Q: The target is an MBL fold metallo-hydrolase from Glycomycetaceae.

Target sequence: MTENRNPALRRRNLLKGTGVAAVAATATAGGVAAAQADTAGVRLRWLGTNAWEFTTESATVLIDPWVSRFPTGAYTSGGADPETPIEVHEDVIDEHLPKADIILVTHGHWDHIADVPYLARRSGATVLGTETHLNLLRAMDAPDAQLSQVGGGELYQFDGYTVEVFRSSHSASGEHKRILFGGTRPAKVPPRPRRIKDLVEGGSLTYLIDFGGVSFFNMGSANFHHHEIEGVRPTVLFLQPGGGHTPDYVERALEATGHPPFVVASHWDDFDQPLTEPAVKGGDWEALRDRVAAASPDTEFLLLDHLESHDF

Starting minibinder: MKEEKEVEVEVDGGTYRVYIEQNPNGKKFFVRFRIDRGEYGSKGREIRKKIAKEVTKRLSTEEEFRELLDE

Predicted structure:
């Protein structure tokens, strides 16, 4: 099945899930559809993990673009092996991520940042991240001239869209995921990262991408600072499964963002499994869906499969 | 990427310091700023968007402002 439809809880196939996906895309995009007819719509594509591609006629924006997907043991009882060598699979990156104008880094862990040095060099994209994220990238030969340090509170105006940056808390180094690679690398470029443990969290950021009628809010991890995102009202909120988080994360995020029209499940796959196959569940997205439905009954829940696109 | 350029922008009766950094590989730019009048939430975000629009307008209409970024 080559359906380009949202995964309405079907194997990326014919069957319409909630049916609201098609209506919501059209209805939600009412004003956006008119703008998109003039400047092109926004295509959202999932690349596994928190890796997302946003495409318009004039721009390609990436968040945490990691497609090399070398196995680490992340979804085994022992967790990811800290000594796993970092592998950058340039041919896989070239196949799935041919373009990038802007790359947004939420934090410095391998499953978010490891492909960014190659992507930046090949594409010429501007990369946003904390001081630590940028120092990790410098250590892996990312071009310094393309790196823009952020820490939260910045607004970037690009041609046809904006990116707003927010400081987050409870980065992916929290105990719920057993990610122990915390810390920062201030002041100097560190030795080149060679094992996944060398890619430290370095502070966490969230991003609001606004294409002028449709906006996307990605938190990078399952936490946030309520005060930092006061007044953020996205069209699409990305949420991760709540399996390793406090019980209230999903509900607090929905309330803080004003019960957005859409929630997209992120970072729910077992990323030791191939990107080119249907996603294997690593996190409990059914529980996430049910919590969203209970806390925000008017919000449409979207579950994309690997490499699946959804137009807004 | 060269050094940031600092300017002041007036929006809704407020004066805001704006730091401008240009993408070295193109004509795209971004605005980094701090809001001197501590507005938070949706109101603060609204002011930041107006600042971005004003900067974009000045870049398109004012030679002196464009010259600021030619360095």
């Amino acid at each position: 099945m080559t359906e380009n439809r949202n995964p309405a809880l079907r194997r990326r196939n014919l069957l319409k899930g909630t049916g609201v996906a098609a209506v919501a895309a059209t209805a939600t995009a009412g004003g956006v559809a008119a703008a998109q007819a003039d400047t092109a719509g926004v295509r959202l594509r999932w690349l596994g993990t928190n890796a997302w591609e946003f495409t318009t006629e004039s721009a390609t924006v990436l968040i945490d673009p990691w497609v090399s997907r070398f196995p680490t043991g992340a979804y085994t009882s022992g967790g990811a092996d800290p000594e796993t060598p970092i592998e950058v699979h340039e041919d896989v990156i070239d196949e799935h991520l041919p373009k990038a104008d802007i790359i947004l880094v939420t934090h410095g862990h391998w499953d978010h940042i490891a492909d960014v040095p190659y992507l930046a060099r090949r594409s010429g994209a501007t990369v946003l991240g904390t001081e630590t994220h940028l120092n990790l990238l410098r250590a892996m030969d990312a071009p310094d001239a393309q790196l823009s340090q952020v820490g939260g509170g910045e607004l970037y105006q690009f041609d046809g869209y904006t990116v707003e940056v927010f400081r987050s808390s409870h980065s992916a180094s929290g105990e719920h995921k057993r990610i122990l690679f915390g810390g920062t690398r201030p002041a100097k470029v560190p030795p080149r990262p060679r094992r996944i443990k060398d890619l430290v969290e370095g502070g966490s950021l969230t991003y609001l991408i606004d294409f002028g009628g449709v906006s996307f809010f990605n938190m990078g991890s399952a936490n946030f600072h309520h005060h930092e995102i006061e007044g953020v009202r996205p069209t699409v909120l990305f949420l991760q499964p709540g399996g390793g988080h406090t019980p209230d994360y999903v509900e607090r995020a929905l309330e803080a963002t004003g019960h957005p029209p859409f929630v997209v499940a992120s970072h729910w796959d077992d990323f030791d499994q191939p990107l080119t196959e249907p996603a294997v569940k690593g996190g409990d997205w059914e529980a996430l869906r049910d919590r969203v439905a209970a806390a925000s009954p008017d919000t449409e829940f979207l579950l994309l499969d690997h490499l699946e696109s959804h137009d807004f | 990427m060269k050094e940031e350029k600092e300017v002041e922008v007036e929006v809704d009766g407020g004066t805001y310091r704006v730091y401008i950094e240009q993408n070295p590989n193109g004509k795209k730019f971004f605005v980094r700023f701090r809001i001197d009048r501590g507005e938070y939430g949706s109101k603060g975000r609204e002011i930041r968007k107006k600042i971005a629009k004003e900067v974009t307008k000045r870049l398109s209409t004012e030679e002196e402002f464009r010259e600021l970024l030619d360095e």

All structures and binding outcomes here are computed predictions, not measurements.

The first variant makes R32Y, F33W and A52S. Binder Arg32 hydrogen-bonds to the target's Gln149 backbone and Tyr156, Phe33 rests on target Leu155, and Ala52 grazes it. Is this variant predicted to bind less or more avidly than the start?

A: Less avidly, so the start remains the parent sequence, the best design so far. No reliable pose emerges, so contacts cannot explain the loss.

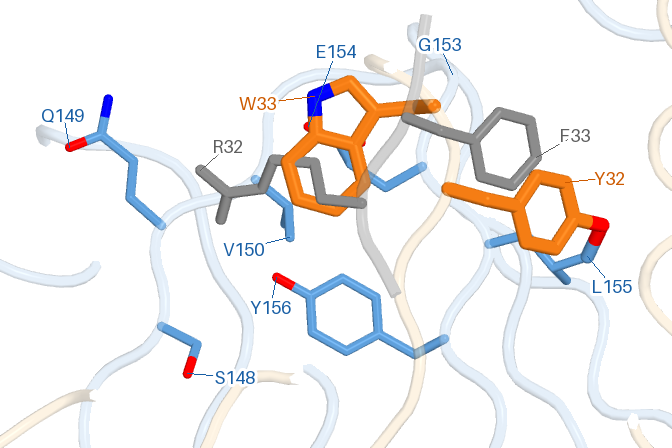
R32Y and F33W near target Gln149, Leu155 and Tyr156, with old side chains gray, new ones orange and target residues blue. Throughout, dashed lines are the polar contacts of just the one model drawn; some don't hold up in repeat predictions, and the text doesn't count them.

Q: Binder Arg45 and Arg48 both form salt bridges with target Glu164, while Arg32 bonds to target Gln149 and Tyr156. Are R32H, R45I and R48K likely to harm binding?

A: Yes, likely harmful. The pose is uncertain, though removing these arginines together may cost polar contacts that the replacements cannot make.

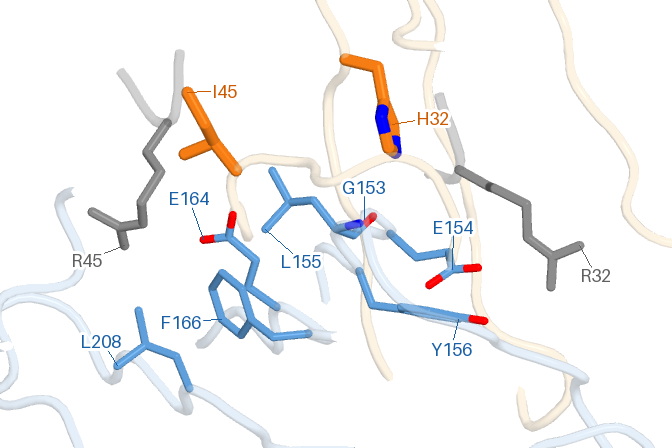
R45I and R32H, laid onto the earlier pose, near target Tyr156, Glu164 and Leu208.

Q: Binder Val31 and Phe33 lie by target Leu155, and Lys49 pairs with target Asp210. Summarise the predicted consequence of V31I, F33Y and K49L.

A: Essentially unaltered binding, so the parent sequence stays. Without a dependable pose, the new contacts are unknown.

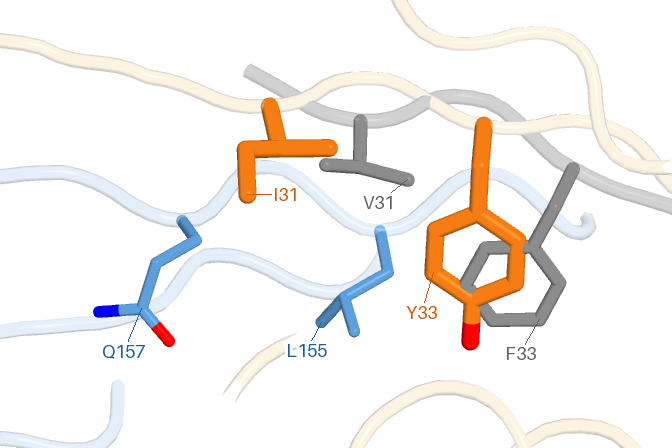
F33Y and V31I beside target Leu155 and Gln157.

Q: Binder Asn25 bonds to the target's Gly124 backbone, Phe30 lies against target Tyr156 and Phe158, and Ala52 skims target Leu155. Is the N25R, F30V, A52L variant a poorer binder than the parent sequence?

A: Yes, it is predicted to be poorer. It cannot be placed with confidence. Losing the ring at position 30 could matter, but that change is not isolated.

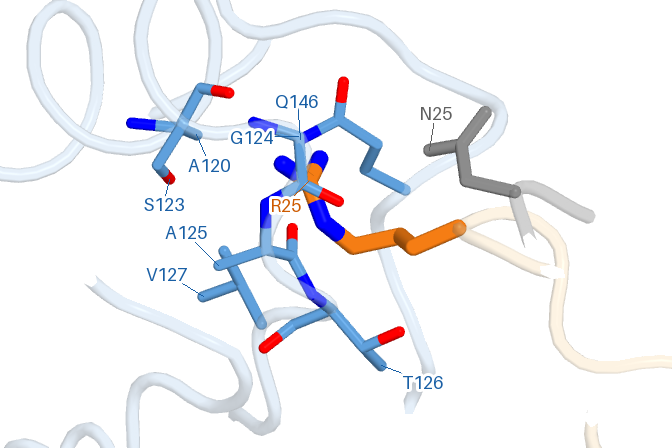
N25R, laid onto the earlier pose, near target Gly124, Thr126 and Gln146.

Q: Binder Asn25 bonds to target Gly124, Ser42 brushes target Glu230 and Gly231, and Arg45 bridges to target Glu164. Explain what N25A, S42N and R45Q do to binding.

A: They leave predicted binding about unchanged and are not kept. In a shifted pose, Ala25 and Asn42 make little contact, while Gln45 meets target Leu208 and bonds to the target's Arg233 backbone. The salt bridge from position 45 therefore seems replaceable.

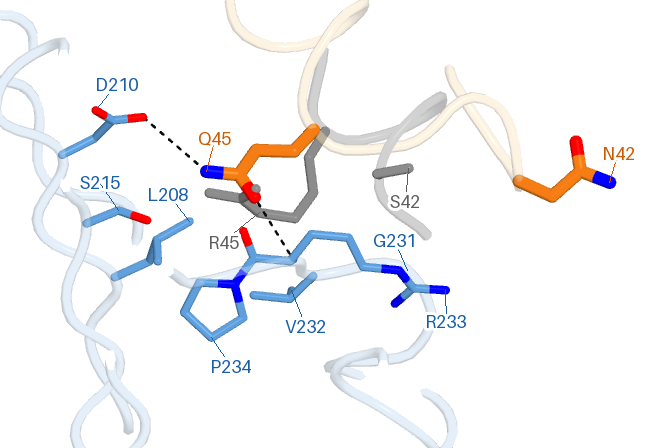
R45Q and S42N near target Leu208, Gly231 and Arg233, with the old binder laid onto the new pose.

Q: Binder Lys28, in a loop, only grazes target Ser58. Strand residue Arg32 reaches target Gln149, Glu154 and Tyr156, and helix residue Arg45 reaches target Glu164, Gly231 and Val232. With K28N, R32K and R45Y, should binding be less or more avid?

A: More avid, by prediction, and this becomes the parent sequence. The pose shifts, with Tyr45 lying against target Leu208 and hydrogen-bonding to target Asp210. Lys32 keeps the Gln149 backbone bond, and Asn28 lightly meets target Asp101 and Phe158. Tyrosine's ring and hydroxyl may suit this partly greasy, partly acidic patch, though the credit is shared.

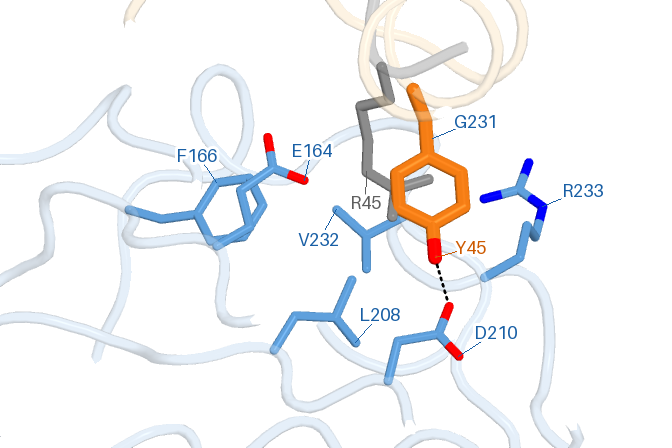
R45Y among target Glu164, Phe166, Leu208 and Asp210.

Q: Binder Asn25 now bonds to target Thr126, while Val31 and Phe33 pair backbone to backbone with target Gln157 and Leu155. Are N25L, V31N and F33L likely to be harmful?

A: No, likely beneficial, and all are carried forward. Both backbone bonds survive, Asn31 adds contact with Gln157, Leu33 still covers Leu155, and Leu25 has no lasting partner. As the binder shifts, Tyr45 leaves target Leu208 for Glu164 and Phe166. A snugger fit between the paired strands may explain the gain.

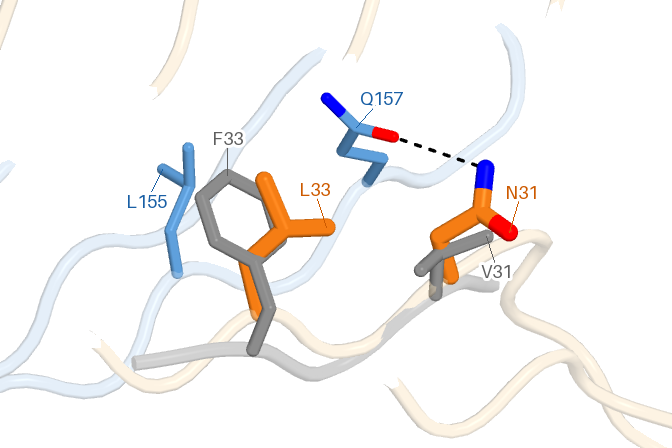
V31N and F33L beside target Leu155 and Gln157.

Q: Binder Asn31 sits against target Gln157, and loop residue Arg37 has a salt bridge with target Glu228 and a bond to the target's His227 backbone. Summarise the consequence of N31V with R37V.

A: Reduced predicted binding, so both are dropped. Val31 retains only the backbone bond, and Val37 falls out of contact. Short, nonpolar valine probably cannot stand in for these polar side chains, particularly the charged arginine.

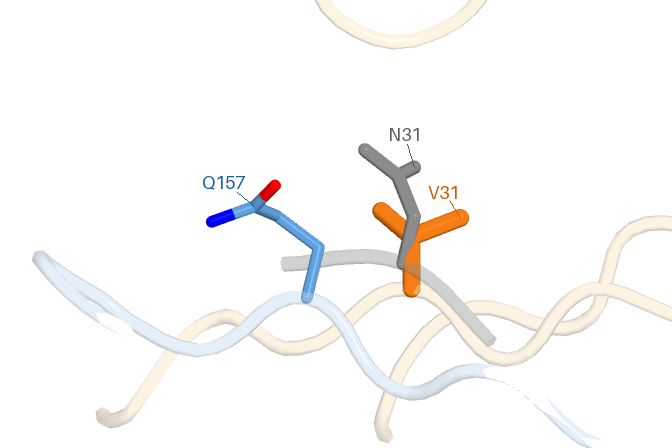
N31V beside target Gln157.

Q: Binder Phe29 only skims target Gln157 and Phe158, and helix residue Ala52 scarcely reaches target Leu155. Is the F29T, A52Y variant a poorer binder?

A: No, it is predicted to be better and becomes the parent sequence. Thr29 stays marginal, but Tyr52 lies on Leu155 and hydrogen-bonds to the target's Gly153 backbone. In the adjusted pose, binder Arg48 also gains target Val165 and Phe166. Tyrosine plausibly fills space that alanine leaves empty, although no variant tests it alone.

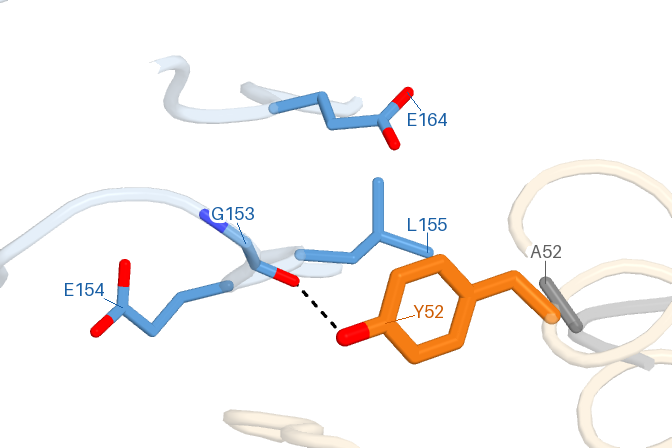
A52Y near target Gly153, Leu155 and Glu164.

Q: Binder Thr29 grazes the target around Phe158, Asn31 bonds to target Gln157, and Lys32 bonds to target Gln149 and Tyr156. Explain what the reversions T29F, N31V and K32R do.

A: They leave modelled binding about the same, and the parent sequence stands. Val31 keeps only its backbone bond, while Arg32 adds target Glu154 and Phe29 meets target Arg10. Gains may offset losses. Since valine is tolerated at 31 here, the earlier setback may owe more to losing Arg37.

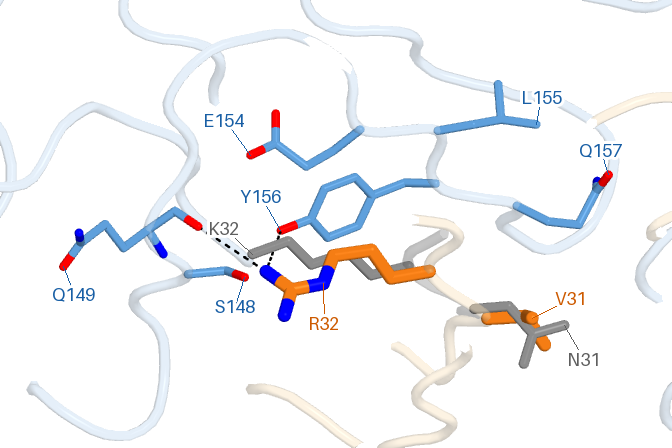
K32R and N31V near target Gln149, Glu154, Tyr156 and Gln157, with the old binder laid onto the new pose.

Q: Binder Lys27 brushes target Gly124, Thr29 remains peripheral, and Leu33 rests on target Leu155 and Gln157. Does the K27Y, T29M, L33V variant bind less or more avidly?

A: About equally avidly in the prediction, so it is not kept. Tyr27 finds target Gln146, Met29 makes only glancing contact, and Val33 loses its side-chain packing but keeps the backbone bond. Strand pairing and new contacts elsewhere may cushion that loss.

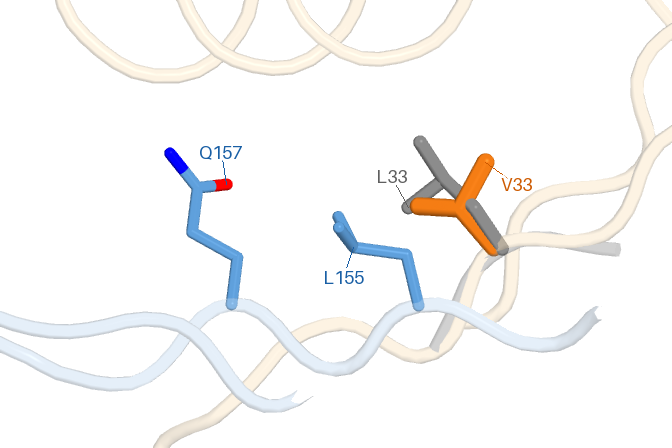
L33V beside target Leu155 and Gln157.

Q: Binder Leu25 now touches target Gln146 and Leu147, and Phe30 lies on target Tyr156 and Phe158. Arg48 forms a salt bridge with target Glu164 and meets target Gly153, Val165 and Phe166. Are L25E, F30Y and R48L likely to be harmful?

A: No, likely beneficial, giving a new parent sequence. Tyr30 keeps the same aromatic partners, Leu48 touches only Gly153, and Glu25 has no stable contact. Elsewhere, binder Lys27 gains a salt bridge with target Asp101, and Asn28 settles against target Ile102. Better seating of that loop may help, since the changed residues' own contacts do not explain the gain.

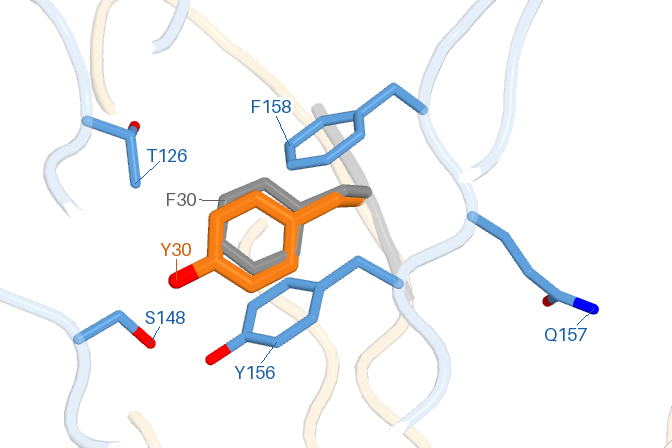
F30Y near target Tyr156 and Phe158.

Q: Binder Tyr30 lies on those target rings, and helix residue Thr56 hydrogen-bonds to target Gln157. Summarise the consequence of Y30F with T56L.

A: Predicted binding is roughly unaltered, and neither is kept. Phe30 holds the same partners, suggesting that the ring matters more than the hydroxyl. Leu56 trades the hydrogen bond for packing against target Leu155 and Gln157.

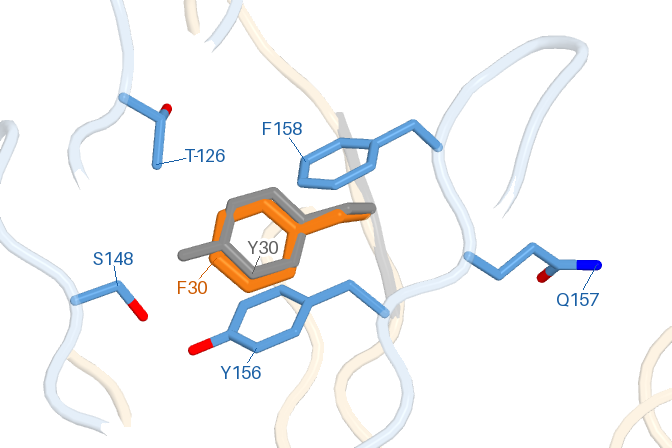
Y30F near target Tyr156, Gln157 and Phe158.

Q: Binder Glu25 has no regular partner, strand residue Arg34 lies against target Glu154, and Leu48 touches target Gly153. Explain what E25L, R34E and L48R do.

A: They greatly impair predicted binding and are discarded. Glu34 puts a negative charge beside Glu154, so repulsion is a likely contributor. Leu25 stays out of contact, and binder Lys27 loses its salt bridge with target Asp101. Arg48 regains its bridge to target Glu164 without rescuing the variant.

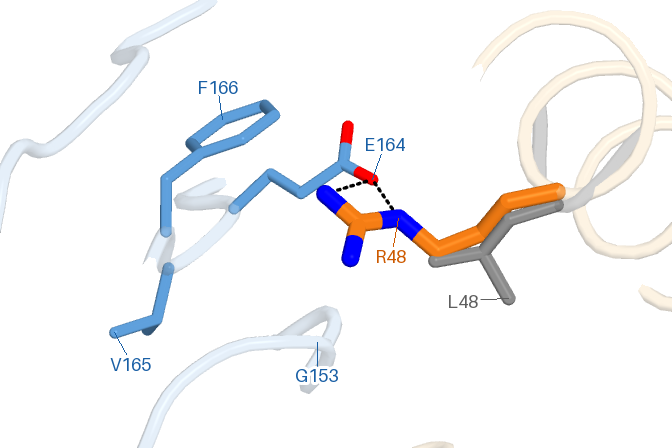
L48R near target Gly153, Glu164 and Phe166, with the old binder laid onto the new pose.

Q: Binder Gly14 in a strand, Glu25 in a loop and Ser60 in the helix all lack consistent target contact. Is the G14K, E25L, S60G variant a poorer binder than the parent sequence?

A: Yes, it is predicted to be far poorer. The new residues also stay clear of the target, yet the pose shifts, and binder Asn31 and Leu33 lose side-chain contacts with target Gln157 and Leu155. The cause is presumably indirect: glycine may loosen the helix, or Glu25 may support its loop. Both large losses include E25L, but neither isolates it.

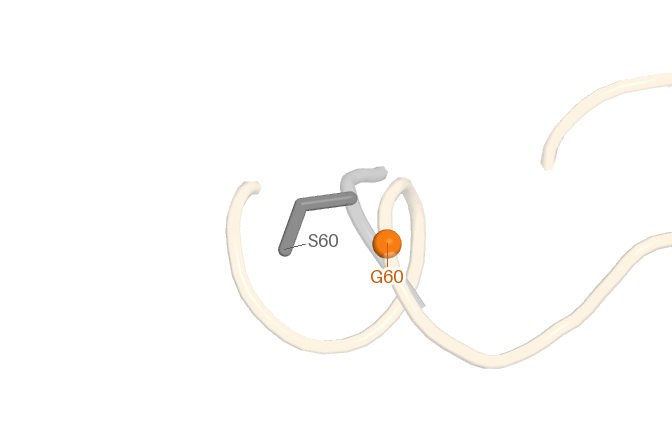
S60G, with the old binder laid onto the new pose and no target residue near enough to draw.

Q: Which design comes out best overall?

A: The one formed by L25E, F30Y and R48L, which is predicted to bind far better than the start, with a confidently modelled interface. Relative to the start, it carries N25E, K28N, F29T, F30Y, V31N, K32 in place of arginine, F33L, R45Y, R48L and A52Y.

Final sequence: MKEEKEVEVEVDGGTYRVYIEQNPEGKNTYNKLRIDRGEYGSKGYEILKKIYKEVTKRLSTEEEFRELLDE

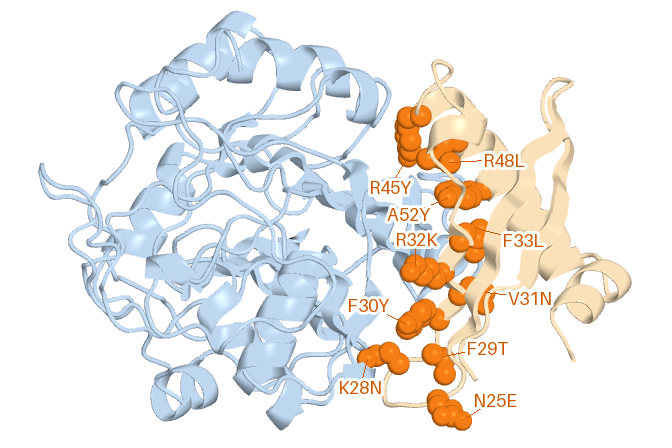
The final complex, with the target pale blue, the binder pale orange and side chains that differ from the start as orange spheres.

Q: What does this target want from a binder?

A: The predictions favor a binder strand that pairs its backbone with target Leu155 and Gln157. Along it, they favor an aromatic ring at 30 for target Tyr156 and Phe158, and lysine or arginine at 32 for the target's Gln149 backbone. Asparagine at 31 and leucine at 33 add side-chain contact, though valine can be tolerated at either.

On the helix, they favor tyrosines that both pack and hydrogen-bond: Tyr45 against target Glu164 and Phe166, and Tyr52 against target Leu155 and Gly153. Salt bridges from 45 and 48 appear dispensable. Positive charge seems better placed at binder Lys27, Arg34 and Arg37, facing target Asp101, Glu154 and Glu228.

Because the changes come in groups, the warnings are inferences. The predictions disfavor variants with an acid at 34, no ring at 30 or no Arg37, and they suggest caution in replacing binder Glu25 or putting glycine in the helix, even away from the interface.